# Side-chain replacements in a nanobody against a probable thymidylate kinase

The target was a probable thymidylate kinase from a Thermoprotei archaeon.

Target sequence: MSDVKGLLIALEGIDGAGNTTQARLLARWLRRLGLGVVLTKEPTKGAVGRLIRRRLRRKVRDPFLDTLLFAADRAEHVASVIDPALQRGLVVVTDRYVESSIAYQGAEGADMGWVEAVNSFAPRPDLTIVLDIHPSQALARKKGVREGFEDEDFLLRVREILKARACERGYVVVDASKEVTKVHVDVKRAAEGLVKSAFPSIKRR

Starting nanobody, numbered sequentially rather than by an antibody scheme: QVQLQESGGGLVQAGGSLRLSCAASGSISDFDEMTWYRQAPGKQREWVATMDDDGDADYASSVEGRFTLSRDNAKNTVYLQMNSLKPEDTAVYYCNLLYGSTLYWGQGTQVTVSS

Nothing here was measured; all structures and binding effects are computational predictions.

## Round 1: D52W

With D52W, the binder was predicted to bind the target more readily. The original CDR2 aspartate only grazed target R24, whereas tryptophan packed against target R24 and L39. Its broad ring plausibly suited both the arginine's long side chain and the hydrophobic leucine. Elsewhere, binder W47 gained contact with target R32, and binder D56 formed a salt bridge to target R28. This variant became the template, the design on which further replacements were made.

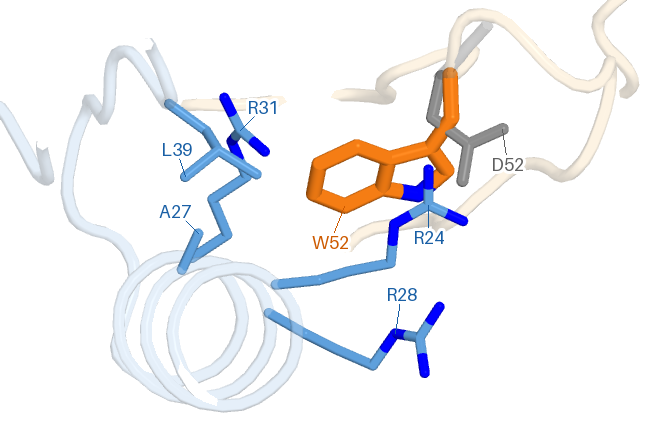
D52W near target R24, A27, R28, R31 and L39, with the old side chain gray, the new one orange and target residues blue. Only one of the repeated predictions is pictured each time, with dashes for its possible hydrogen bonds; the description keeps to bonds found in a majority of the models.

## Round 2: D54R

Predicted binding fell after D54R. This CDR2 aspartate had formed a salt bridge with target R24, while arginine found no lasting partner, probably because it brought a positive charge toward another. Binder E33 also lost its packing against target L39, and binder D56 its bridge to target R28. The template kept D54.

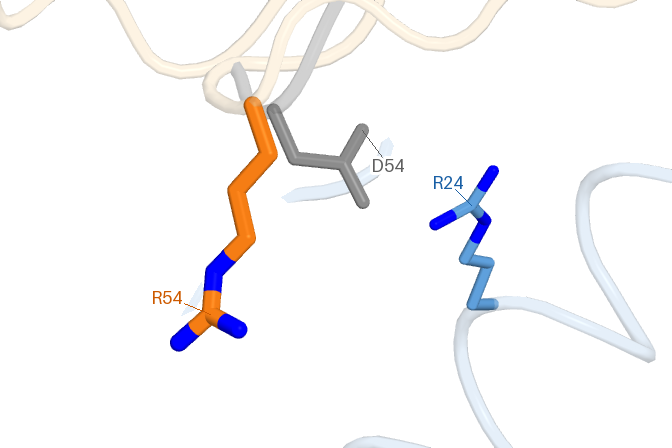
D54R beside target R24.

## Round 3: Y59P

Modelled engagement of the target waned sharply in the Y59P variant. Both residues made a backbone hydrogen bond from this CDR2 position to target R32, so the contacts did not explain the drop. Proline restricts backbone geometry and lacks an amide hydrogen, which may have strained the nanobody itself. Tyrosine stayed.

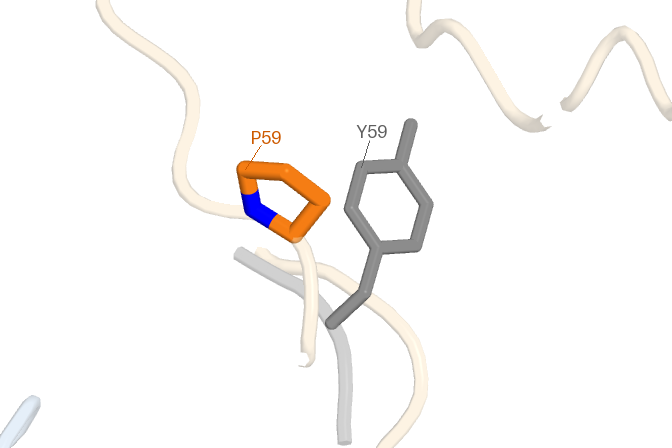
Y59P, with no target residue close enough to be drawn.

## Round 4: D58E

When introduced into the template, D58E greatly impaired predicted binding. In CDR2, aspartate had rested against target R28 and formed salt bridges with both R28 and R32. Glutamate kept the R28 contacts but lost R32, suggesting that one extra methylene put the same charge in a less useful place. A new backbone hydrogen bond from binder F31 to target K45 did not compensate, and the replacement was dropped.

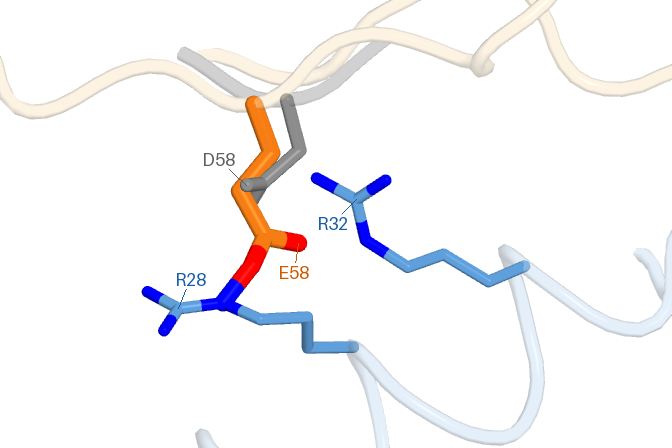
D58E with target R28 and R32.

## Round 5: D54N

The D54N form was predicted to grip the target far less tightly. Asparagine is about the size of aspartate but neutral, and the CDR2 salt bridge to target R24 dwindled to a glancing contact. The bridge between binder D56 and target R28 also disappeared. With shape so little altered, the missing charge was the likely cause. The template was unchanged.

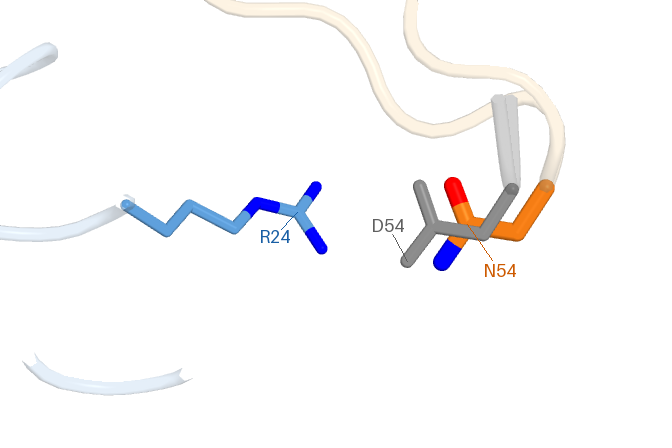
D54N next to target R24.

## Round 6: L103F

Carrying L103F, the binder was expected to bind much less readily. The CDR3 leucine had nestled against target V38 and A85 while its backbone hydrogen-bonded to that of target S80. The phenylalanine variant could not be placed reliably on the target, so its contacts were unknown. The larger, rigid ring may not have fitted where leucine did, and leucine was retained.

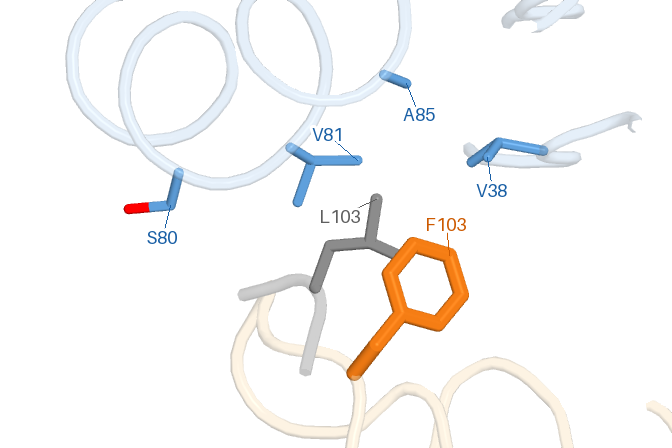
L103F with target V38, S80, V81 and A85.

## Round 7: D32N

After D32N, computed binding was reduced. Asparagine at this CDR1 position still lay against target K45 but could no longer form a salt bridge with it. Binder F31 gained a backbone hydrogen bond to that lysine, apparently too little to offset the lost charge pair. D32 remained in the template.

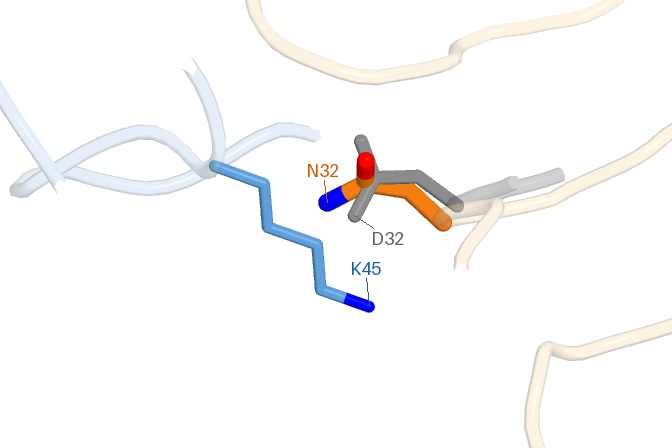
D32N beside target K45.

## Round 8: S101A

Predicted engagement intensified in the S101A variant. In the template, this CDR3 serine packed against target T44 alone, while alanine contacted both T44 and E76. Removing the hydroxyl may have let a small side chain settle closer without the cost of burying a polar group. S101A joined D52W in the new template.

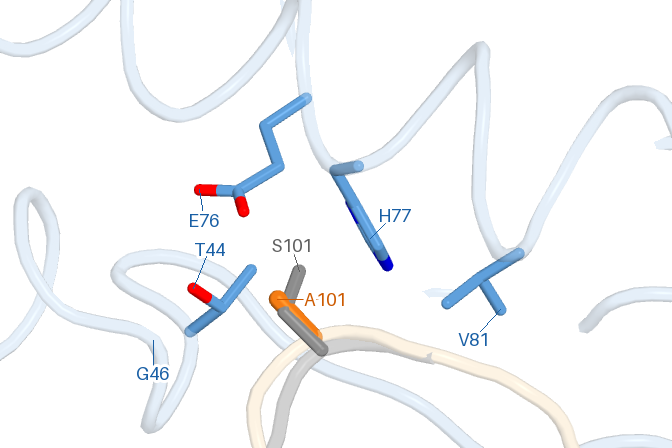
S101A among target T44, G46, E76, H77 and V81.

## Round 9: A101T

Introducing A101T severely impaired modelled binding. Threonine preserved the packing against target T44 and E76 and even added a hydrogen bond to E76. Further along CDR3, however, binder T102 lost contact with target S80, and binder L103 lost its backbone hydrogen bond to the same residue. The branched side chain probably gained its local bond at the expense of the loop's overall fit. Alanine stayed.

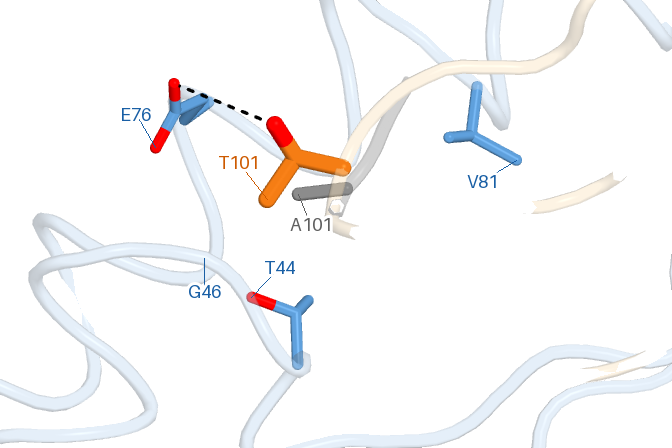
A101T with target T44, G46, E76 and V81.

## Round 10: A101L

The A101L form had a much looser predicted grip. Leucine reached more of the target than alanine had, adding G46 and H77 to T44 and E76. Meanwhile, binder R45 lost its hydrogen bond to the backbone of target R88, binder D56 its bridge to target R28, and binder T102 its contact with target S80. As with threonine, bulk here seemed to displace other parts of the interface, and the template kept A101.

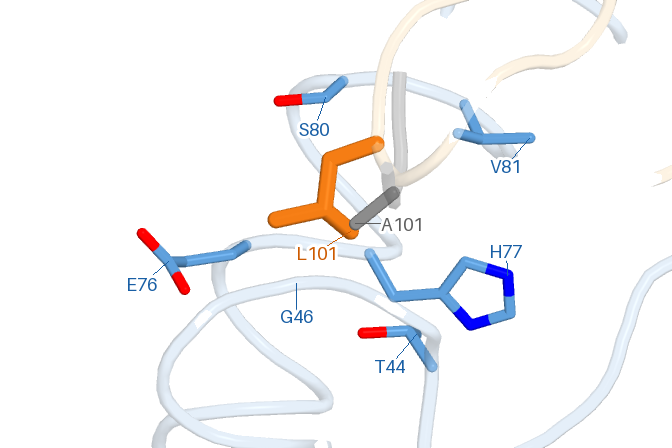
A101L among target T44, G46, E76, H77, S80 and V81.

## Round 11: D54W

With D54W, the binder was predicted to bind far less readily. Tryptophan lay against target R24 in place of the salt bridge, while binder W52 lost its own contact with that arginine. Packing of binder E33 against target L39 and binder W47 against target R32 also vanished. The two CDR2 rings may have competed for R24, though loss of negative charge was the feature shared with D54R and D54N. The replacement was discarded.

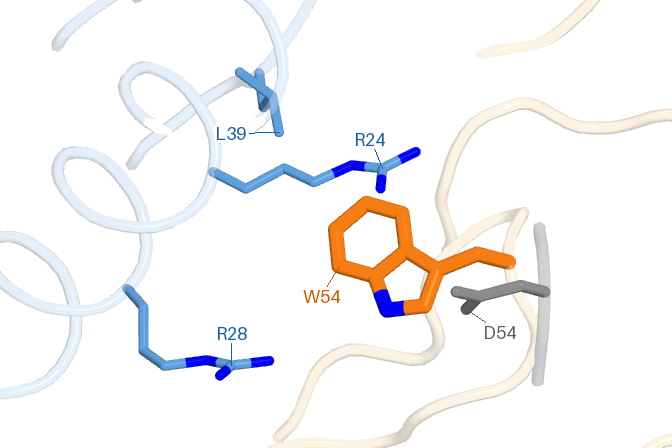
D54W near target R24, R28 and L39.

## Round 12: D30Y

Computed binding declined after D30Y. This CDR1 aspartate had paired with target K45, as binder D32 did, whereas tyrosine made no persistent contact with the target. The second acid near that lysine therefore seemed to make its own contribution, and it was kept.

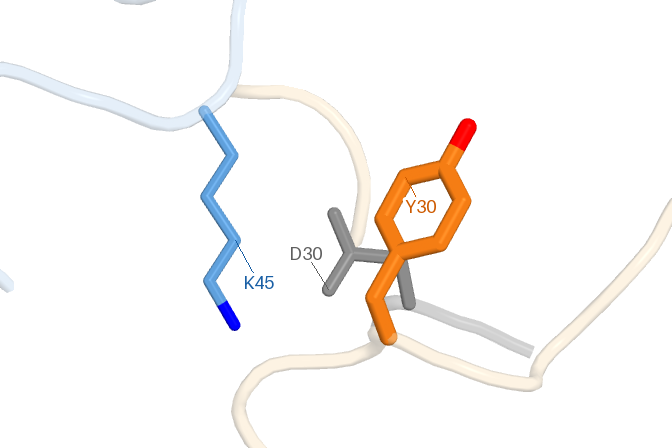
D30Y beside target K45.

## Round 13: D30H

Engagement by the D30H variant was predicted to weaken greatly. Histidine made a backbone hydrogen bond to target K45 but lacked the aspartate's salt bridge. Losing the charge could account for both replacements at this position, although the contacts did not show why histidine fared worse than tyrosine. The template again kept D30.

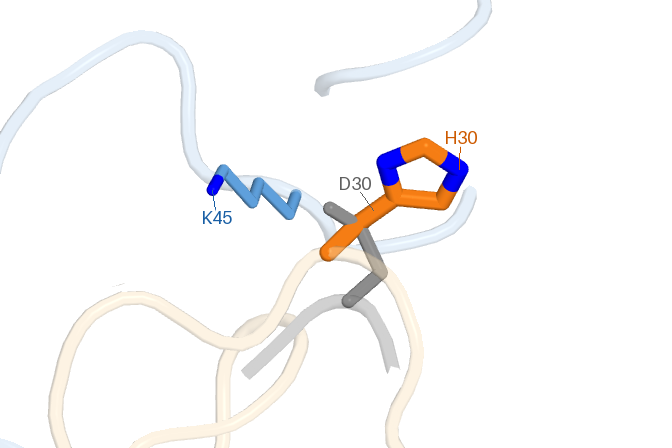
D30H next to target K45.

## Round 14: F31V

Placed in the template, F31V strongly impaired predicted binding. The CDR1 phenylalanine had only brushed target K45, and valine made no stable contact, a difference too small to explain the result. The aromatic ring may instead have supported the loop that presents binder D30, D32 and E33. Phenylalanine was retained.

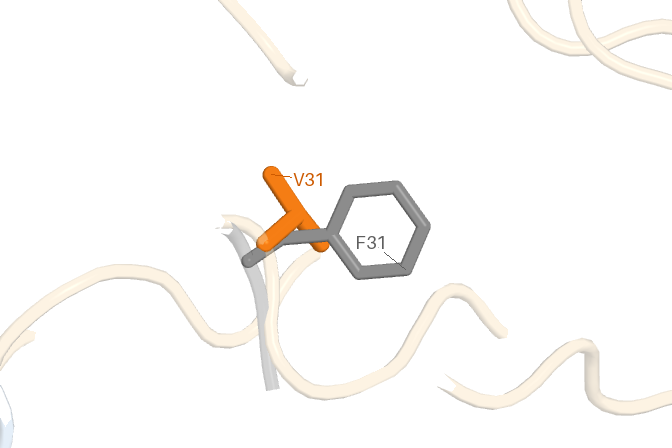
F31V, with no target residue near enough to appear.

## Round 15: T102G

The T102G form was predicted to grip the target more tightly. Threonine in CDR3 had packed against target S80, while glycine only skimmed S80 and V81. Its neighbours changed too: binder L103 gained packing against target V81, and binder A101 lost contact with target T44. Glycine's small size and backbone freedom may have let the leucine sit better on its hydrophobic patch. T102G was carried forward with D52W and S101A.

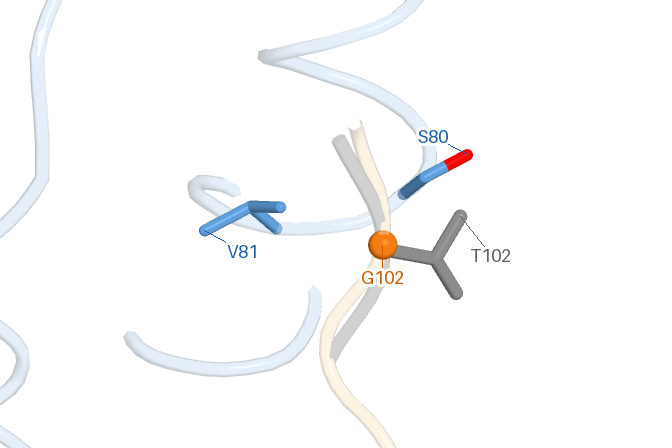
T102G with target S80 and V81.

## Round 16: T35A

Bearing T35A, the binder was expected to bind less readily. This CDR1 threonine had made marginal contact with target R31, and alanine had no consistent partner. So little direct contact offered only a weak explanation; threonine may also have supported nearby binder side chains. The template kept T35.

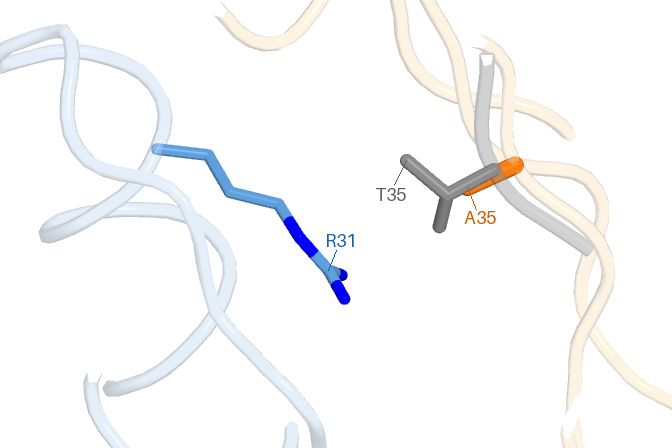
T35A beside target R31.

## Round 17: D53E

Predicted binding after D53E was essentially unchanged. In the template, this CDR2 aspartate sat at the fringe of target R24 and K45, and the longer glutamate reached K45 to form a salt bridge. Framework residue E64 of the binder lost its bridge to target R32, however, so gain and loss may have cancelled. The replacement was not adopted.

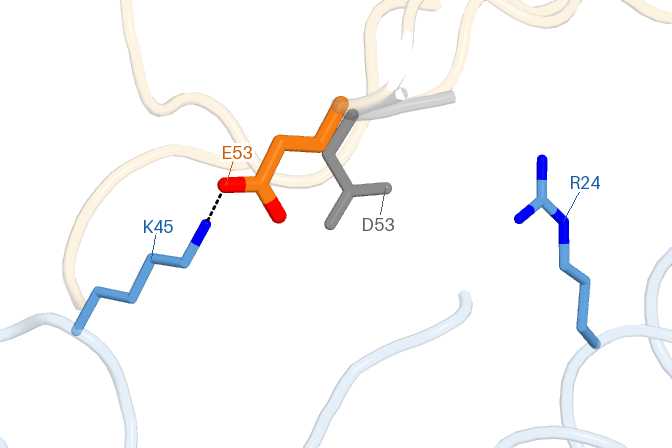
D53E with target R24 and K45.

## Round 18: E33Q

Modelled engagement fell steeply in the E33Q variant. The CDR1 glutamate had formed a salt bridge with target R31, hydrogen-bonded to the backbone of target L39 and packed against that leucine. Glutamine managed only a hydrogen bond to R31, and binder W105 lost contact with target L90. The carboxylate apparently served two partners in a way the neutral amide could not, so E33 stayed.

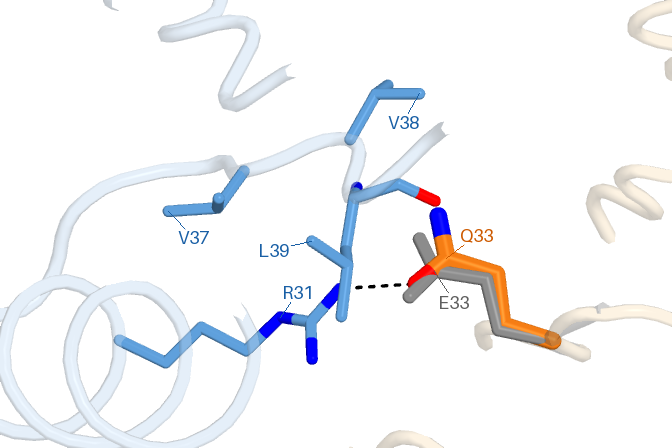
E33Q near target R31, V37, V38 and L39.

## The final design: D52W, S101A and T102G

The best design was the template from round 15, which combined D52W, S101A and T102G. It was predicted to bind far better than the starting nanobody, and its interface was modelled with confidence.

Final sequence: QVQLQESGGGLVQAGGSLRLSCAASGSISDFDEMTWYRQAPGKQREWVATMWDDGDADYASSVEGRFTLSRDNAKNTVYLQMNSLKPEDTAVYYCNLLYGAGLYWGQGTQVTVSS

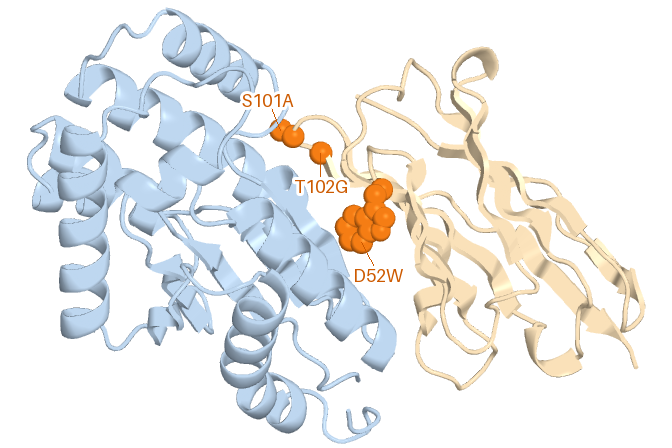
The whole final complex, with the target pale blue, the binder pale orange and the replacements D52W, S101A and T102G as orange spheres.

## What the predictions favored for this target

The predictions favored acidic CDR1 and CDR2 side chains facing the target's basic ones: binder D30 and D32 at target K45, E33 at target R31, D54 at target R24, and D58 at target R28. Even similarly shaped amides were poor substitutes at binder positions 32, 33 and 54, and position 58 preferred the shorter acid. By contrast, position 52, where aspartate had made little contact, did better with a tryptophan against target R24 and L39.

In CDR3, the predictions favored small residues, alanine at 101 and glycine at 102, beside a leucine at 103 that covered target V38, V81 and A85. They argued against threonine or leucine at 101, phenylalanine at 103, proline at 59, and trimming binder F31 or T35, even though those two hardly met the target. A new local contact was not worth pursuing when it unsettled the fit of the wider interface.